# Designing a minibinder against an SMI1/KNR4 family protein

The surface covered by this binder was a patch of strands and loops on an SMI1/KNR4 family protein from Bacillota. It offered several acidic side chains, a tyrosine, exposed backbone and a loop of small residues: serine, cysteine and glycine.

Target sequence: MKIELYEENQAICMEDIKDFEDKMHISLPKDYIAFMLCQNGGNPKVCEFELPDKSNCSVVNEFYPIGSMENNLYKMNYLEDYSDGFIAIGDDSCGNEILLKVNGENIGEIYFYDHDVDPEEENNMHYLAKSLTDFLKLLK

Starting binder, 75 residues: GKVDVEKLIDELLDVVERHKDKFSVRVERDGDSVEIVVRRRKTGRETPISLARKGREEKFKAMIEAIKKRIERAR

In silico complex, binder last:
């Protein structure tokens, strides 16, 4: 699936994907790999999505690319622990993260990591979509 | 309609001022580039919103509107 981006990052190949998987000790879902091989992250033009509170929306800032750039996927995850079995694949305009389930149950699901919620008081992880492909279809 | 960047910035500053017990903001300008950083006082977490490139004003508007709504709904 291909989306409109402001700029295209340098393309990657399966070797780059496998290197990332090896460094993180994970296996990425097939549709995410297909997306990254087709478009290596980027800043989507069509970017608004609804949060689980349907009176509220957010905006995808970017999907993190693989490579040597400052905002690369490895750097954005290397020192972070968003929750067991998740990696961040992008962020919103409000400093929150878009997460991908990469281990355990429901691999491929997309979640929203909400930094405005104290996880000891409320659930800070909100389901968005069954897959990256489905999440991209929700953007308007 | 042409995006009025300065109006968007002023609107965000007004929202932050009304919620200054929970948020602060700084704005840095460099020529046509703007970086806005909203800081959450409880956690110290900072959210940067940048307009560094020509032709991205519509997304800048969408990003400003999203963070304004987030601030207005904050407990």
């Amino acid at each position: 699936m291909k989306i409109e981006l402001y700029e295209e990052n340098q393309a990657i190949c399966m070797e780059d994907i496998k290197d990332f998987e090896d460094k993180m000790h994970i296996s990425l879902p097939k549709d995410y790999i297909a997306f990254m091989l087709c478009q290596n992250g980027g800043n989507p033009k069509v970017c608004e999505f609804e949060l689980p509170d349907k009176s509220n929306c957010s905006v995808v800032n970017e999907f993190y690319p693989i490579g040597s750039m400052e905002n690369n996927l490895y750097k954005m995850n290397y020192l972070e622990d968003y929750s067991d079995g998740f990696i961040a694949i992008g962020d919103d305009s409000c400093g929150n993260e878009i997460l991908l389930k990469v281990n355990g149950e429901n691999i491929g699901e997309i979640y929203f990591y909400d930094h405005d919620v104290d996880p000891e008081e409320e659930n800070n992880m909100h389901y968005l979509a069954k897959s990256l492909t489905d999440f991209l279809k929700l953007l308007k | 309609g042409k995006v009025d960047v300065e109006k968007l910035i002023d609107e965000l500053l007004d929202v932050v001022e009304r919620h200054k017990d929970k948020f602060s903001v700084r704005v840095e300008r460099d020529g046509d580039s703007v970086e806005i950083v909203v800081r959450r006082r409880k956690t110290g977490r900072e959210t940067p919103i940048s307009l560094a490139r020509k032709g991205r004003e519509e997304k800048f508007k969408a990003m400003i509107e999203a963070i304004k709504k987030r601030i207005e709904r904050a407990r």

The binder met this patch mainly through its second helix and nearby loops. Each variant was made from the best design so far, called the parent, and compared with it. All structures and shifts in binding came from computation, with nothing measured at the bench.

1. The first variant put arginine in place of the binder's Lys20, valine in place of Ala66 and tyrosine in place of Arg70. Lys20 had no lasting contact, Ala66 grazed the surface, and Arg70 formed salt bridges with the target's Asp114 and Asp116. Predicted affinity decreased. Val66 pressed on target Ser58, while Tyr70 traded the bridges for packing against Cys94 and a hydrogen bond to Asp116. No single mutation could be blamed.

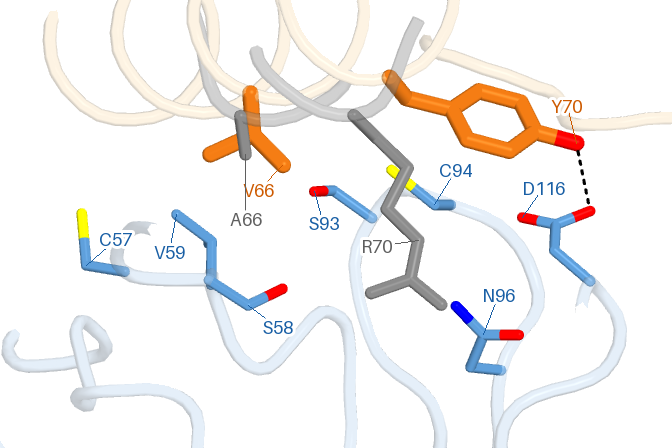
Tyrosine replacing Arg70 and valine replacing Ala66, with old side chains gray, new ones orange, and target residues including Ser58, Cys94 and Asp116 blue. Throughout, dashed lines are the polar contacts of just the one model drawn; the text follows the consensus of the predictions, so the two can differ.

2. Isoleucine went in place of Met63, valine in place of Ile67 and alanine in place of Arg70. The originals touched the target's Ser93, Cys94 and aspartate pair, respectively. Predicted affinity was essentially unchanged, and the parent stayed. Ile63 and Val67 both rested on target Ser93, and Ala70 made no salt bridges, suggesting that these were dispensable or their loss was offset.

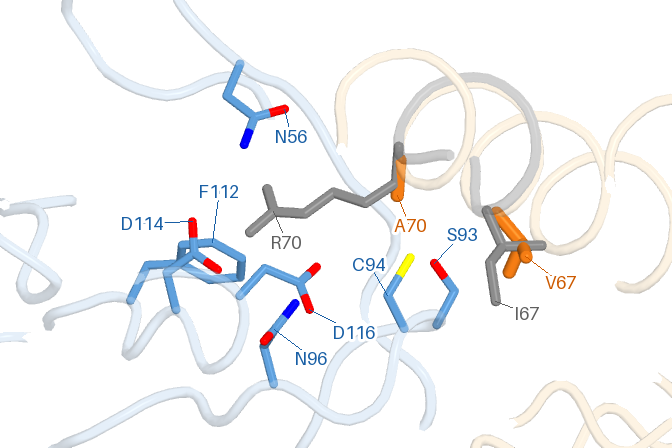
Alanine replacing Arg70 and valine replacing Ile67, near target Ser93, Cys94 and Asp116.

3. Asparagine in place of Arg70, the partner of the target's two aspartates, was tried alone. Predicted affinity increased, making this the parent. Asn70 lay against target Cys94 and hydrogen-bonded to Asp116, while the binder's Ala62 and Ala66 settled onto target Val59. A neutral hydrogen-bonding residue may have let the helix seat more closely.

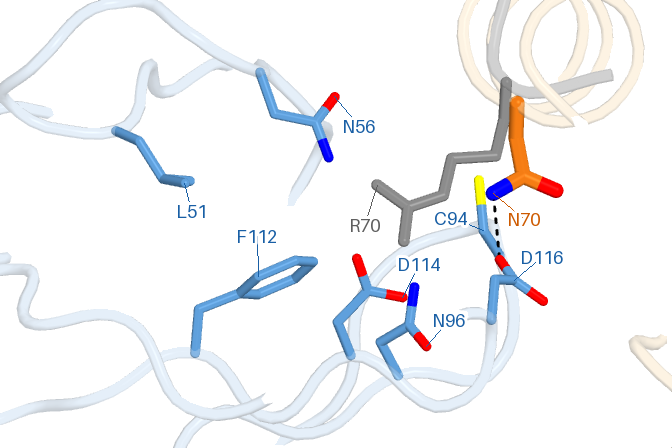
Asparagine replacing Arg70, near target Cys94, Asp114 and Asp116.

4. Serine took the place of Arg45, which hydrogen-bonded to the target's His115 and Gly95 backbone, and threonine that of Met63, which touched Asn61 and Ser93. The variant was inferior by the score. Thr63 hydrogen-bonded to target Ser93, but Ser45 hardly reached the surface. Losing arginine's reach plausibly outweighed the new bond.

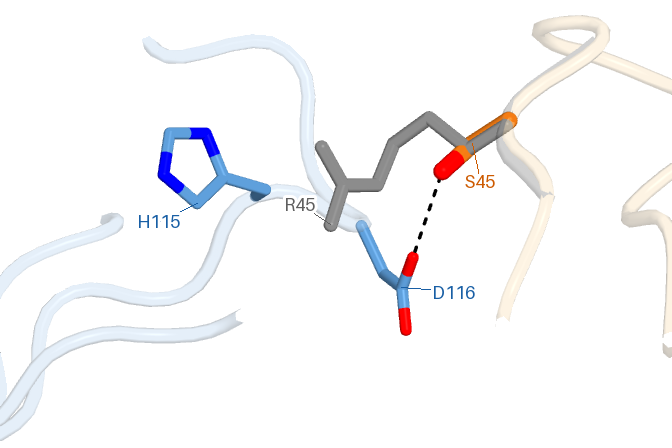
Serine replacing Arg45 near target His115 and Asp116, with the old binder overlaid on the new pose.

5. Valine went in place of both Ile49, which grazed the target's Ser93, and Ile67, which leaned on its Cys94. Predicted affinity increased, and both mutations were kept. Val49 remained peripheral, whereas Val67 contacted both target residues. The smaller side chain may have fitted this loop better, though neither mutation was tested alone.

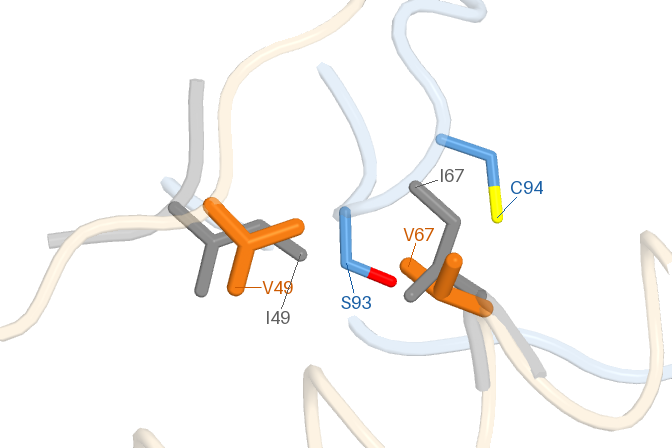
Valines replacing Ile67 and Ile49, near target Ser93 and Cys94.

6. Next came isoleucine in place of Val67, which touched the target's Ser93 and Cys94, and tyrosine in place of Asn70, which touched its Cys94 and Asp116. Predicted affinity decreased sharply. Ile67 only brushed the loop, while Tyr70 kept asparagine's contacts and added packing against target Asp116. Enlarging two neighbors on one helix face may have disturbed the fit.

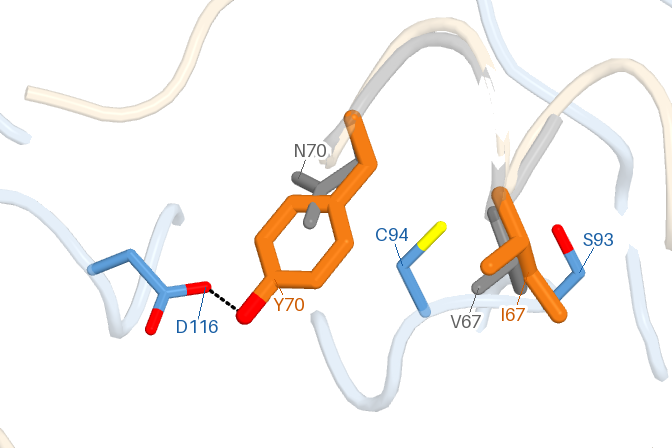
Tyrosine replacing Asn70 and isoleucine replacing Val67, near target Ser93, Cys94 and Asp116.

7. This variant carried leucine in place of Pro48 and glutamate in place of Lys69, residues that skimmed the target's Ser93 and Cys57, respectively. It was inferior by the score. Leu48 made no consistent contact and Glu69 stayed marginal, so contacts explained little. A looser loop or added negative charge near an acidic target could have been responsible.

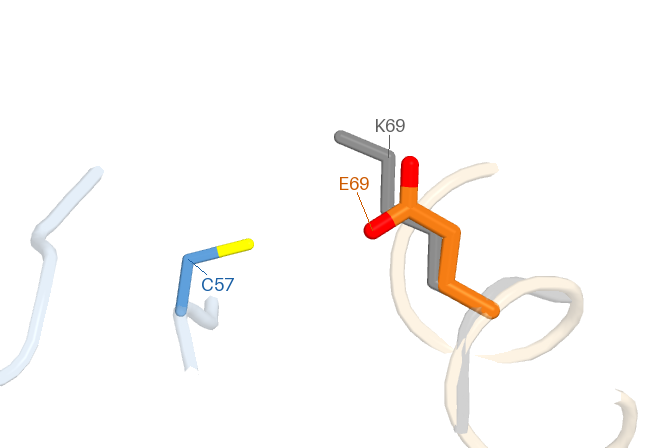
Glutamate replacing Lys69, near target Cys57.

8. Serine went in place of Glu46, isoleucine in place of Leu51 and tyrosine in place of Asn70. Only Asn70 had steady partners, the target's Cys94 and Asp116. Predicted affinity increased, and all three mutations were carried forward. Tyr70 made the same contacts as in variant 6, now beside the binder's Val67. Binder Arg45 gained salt bridges to target Glu80 and Glu97, perhaps freed by losing its acidic neighbor, and binder Pro48 met target Asn61. Tyrosine alone could not be credited.

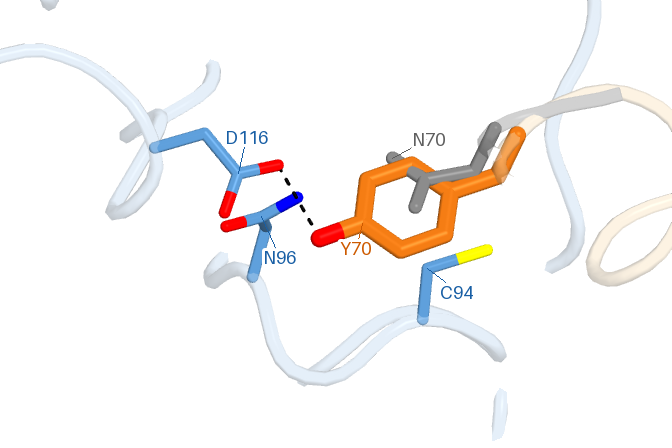
Tyrosine replacing Asn70, near target Cys94, Asn96 and Asp116.

9. Phenylalanine was put in place of Gly55, a loop residue in faint contact with the target's Tyr6. The result was far inferior by the score. The ring found no real packing, and the binder's Lys59 lost its backbone hydrogen bond to that tyrosine. The loop may have needed glycine's unusual backbone freedom.

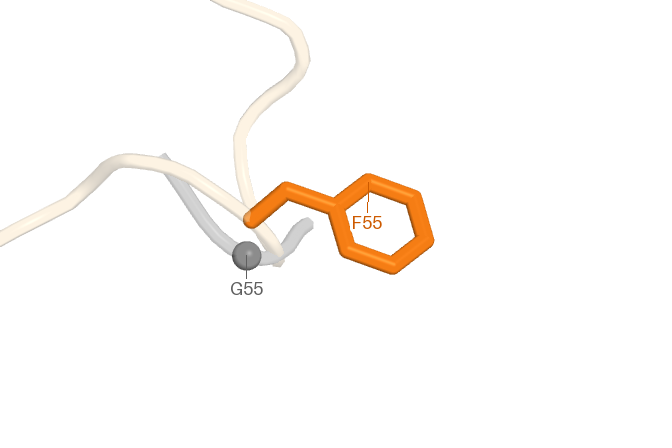
Phenylalanine replacing Gly55, with no target residue near enough to show.

10. With leucine in place of Ala66, which sat against the target's Val59, predicted affinity decreased steeply. Leu66 reached target Ser58, Val59 and Cys94, but the binder's Arg40, Lys59 and Ala62 each lost a contact. The extra bulk probably wedged the helix outward, as valine here might have done in variant 1.

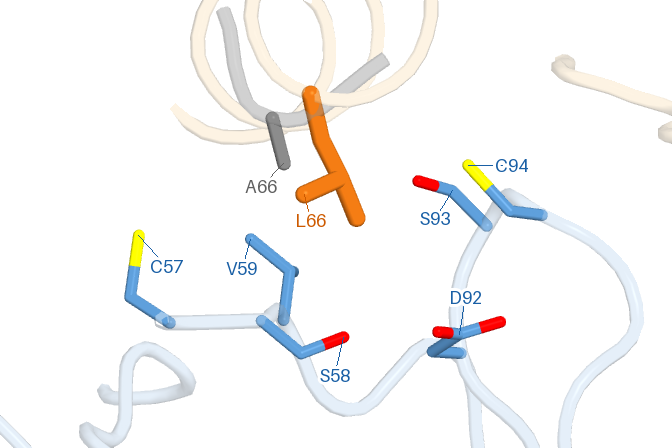
Leucine replacing Ala66, near target Ser58, Val59 and Cys94.

11. Tyrosine went in place of Pro48, which rested on the target's Asn61 and Ser93, and glutamine in place of Lys59. That lysine hydrogen-bonded to target Asn43 and the backbone of Pro44, Val60 and Asn61, and also touched Tyr6 and Cys47. A large decrease in predicted affinity followed. Gln59 held only target Tyr6, and Tyr48 scarcely met the surface. Glutamine likely could not replace an ammonium group donating hydrogen bonds in several directions, though losing proline may also have hurt.

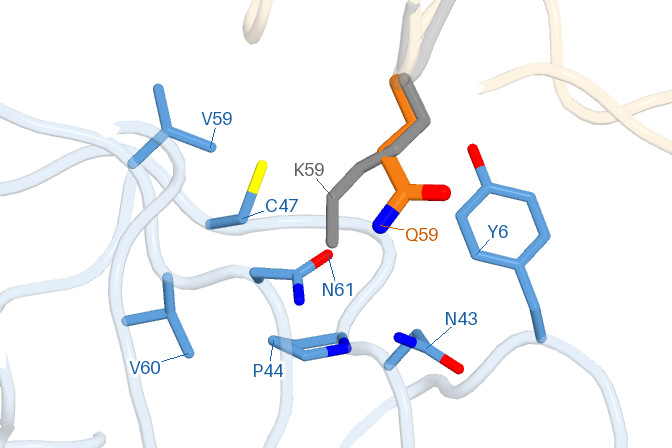
Glutamine replacing Lys59, near target Tyr6, Asn43, Pro44, Val60 and Asn61.

12. Serine in place of Ala62, which touched the target's Val59, accompanied lysine in place of Tyr70, which covered its Cys94 and Asp116. By the score, this was far inferior. Ser62 hydrogen-bonded to target Glu48, and Lys70 formed a salt bridge with Asp116. These polar contacts may not have repaid the cost of shedding water.

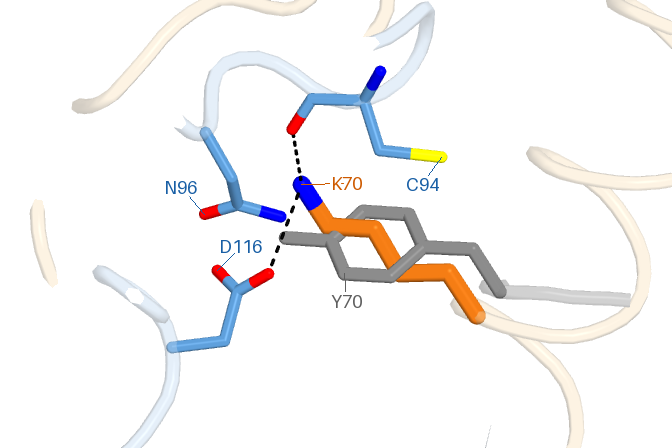
Lysine replacing Tyr70, near target Cys94, Asn96 and Asp116.

13. Leucine took the place of Arg45, partner to the target's Glu80, Glu97 and His115, and isoleucine that of Tyr70, partner to its Cys94 and Asp116. Predicted affinity decreased greatly. Leu45 merely grazed target His115, and Ile70 retained only Cys94. Hydrocarbon side chains cannot pair with carboxylates, which probably explained the loss.

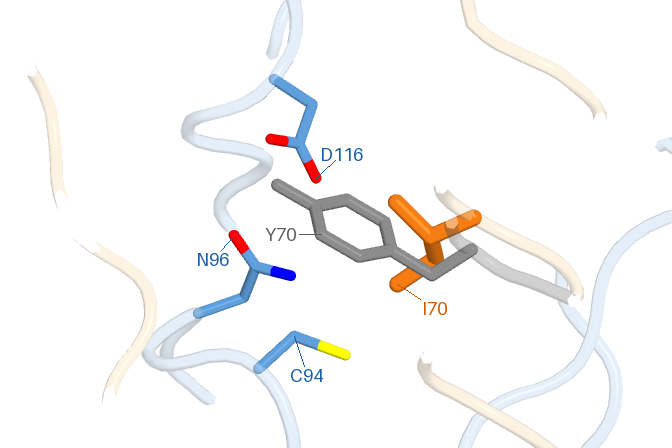
Isoleucine replacing Tyr70, near target Cys94, Asn96 and Asp116.

14. Aspartate went in place of Tyr70 and lysine in place of Arg73, residues that lay against and hydrogen-bonded to the target's Asp116 and Asn56, respectively. The variant was markedly inferior by the score. Lys73 kept its hydrogen bond, but Asp70 sat close to target Asp116, and binder Arg45 lost its salt bridges. Repulsion between the aspartates was a likely contributor.

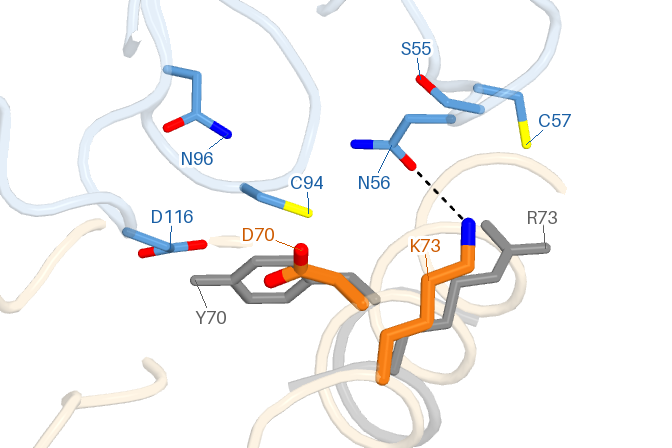
Aspartate replacing Tyr70 and lysine replacing Arg73, near target Asn56, Cys94 and Asp116.

15. Proline in place of Arg56 came with isoleucine in place of Arg75. Arg56 leaned on the target's Tyr6 and paired with its Glu7, while Arg75 paired with its Glu122. Predicted affinity decreased sharply. The binder could not be placed reliably, leaving its contacts unknown. Lost charge pairs or a loop distorted by proline were possible causes.

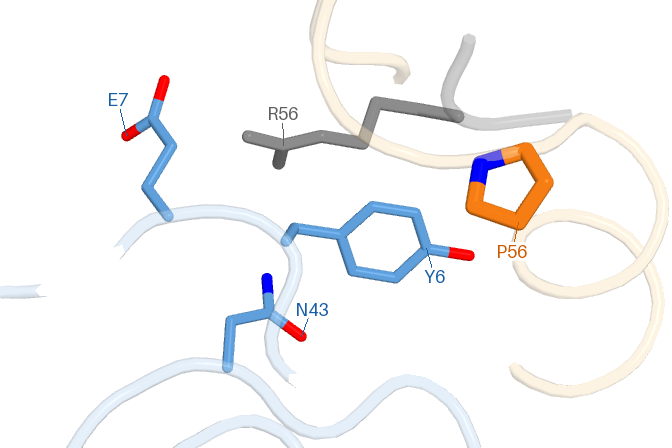
Proline replacing Arg56 near target Tyr6, Glu7 and Asn43, with the variant overlaid on the parent's pose.

16. This variant had asparagine in place of Arg40, valine in place of Pro48 and lysine in place of Arg73. On the target, Arg40 engaged Asp116, Pro48 touched Asn61 and Ser93, and Arg73 held Asn56. It proved far inferior by the score. None of the replacements made firm contact, and binder Arg45 lost its salt bridges, so the damage was probably cumulative.

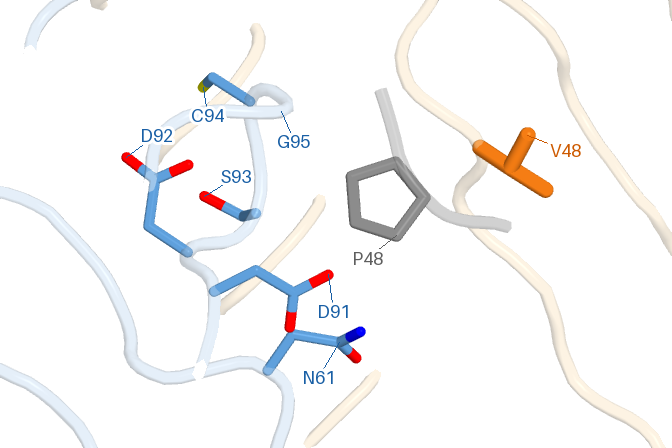
Valine replacing Pro48, near target Asn61, Ser93 and Cys94.

17. Lysine went in place of Arg40, glutamate in place of Arg56 and glycine in place of Ala66. On the target, Arg40 held Asp116, Arg56 met Tyr6 and Glu7, and Ala66 touched Val59. Predicted affinity decreased greatly. Lys40 preserved its salt bridge, but Glu56 faced target Glu7 and Gly66 lost Val59. Charge repulsion and lost packing may both have contributed.

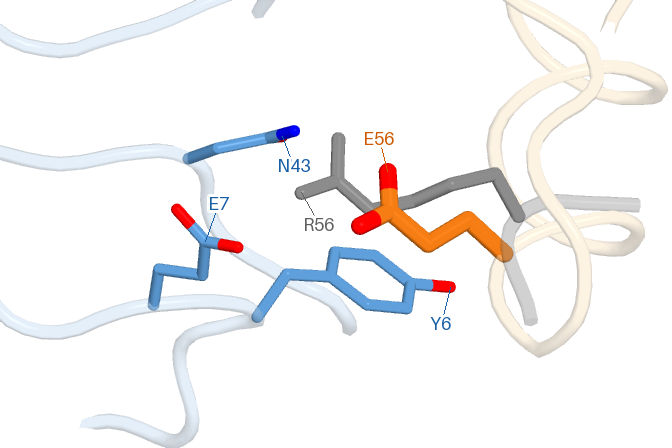
Glutamate replacing Arg56, near target Tyr6, Glu7 and Asn43.

The best design was variant 8, far superior to the start by the score and with a confidently predicted interface. It carried serine in place of Glu46, valine in place of Ile49 and Ile67, isoleucine in place of Leu51, and tyrosine in place of Arg70.

Final binder: GKVDVEKLIDELLDVVERHKDKFSVRVERDGDSVEIVVRRRKTGRSTPVSIARKGREEKFKAMIEAVKKYIERAR

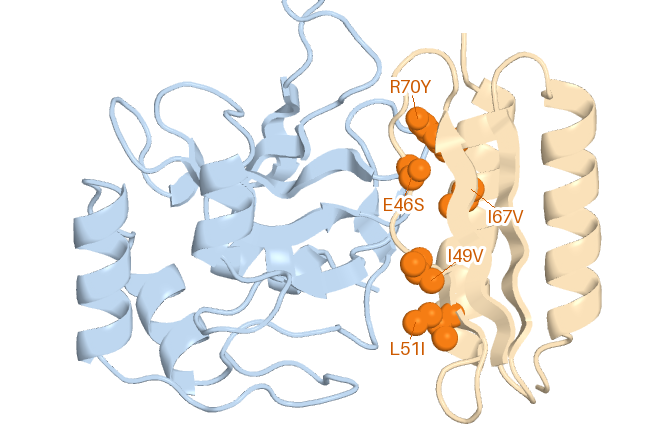
The final complex, with the target pale blue, the binder pale orange and the mutated side chains as orange spheres.

The predictions favored a binder that met this target's acids with long, basic side chains: Arg40 at target Asp116, Arg45 at Glu80 and Glu97, Arg56 at Glu7, and Arg75 at Glu122. The binder's Lys59 anchored a network of hydrogen bonds to target backbone, and its Arg73 held target Asn56. Most of these were mutated in combinations, so their individual importance remained an inference.

Between those anchors, the predictions favored compact binder residues: alanine at 62 and 66, valine at 67, and the loops' Pro48 and Gly55. Position 70 did best with a neutral side chain that could cover target Cys94 and hydrogen-bond to Asp116, either asparagine or, with suitable neighbors, tyrosine. The changes to avoid were extra bulk at 55 or 66, shortened or uncharged anchors, and acidic residues facing the target's own.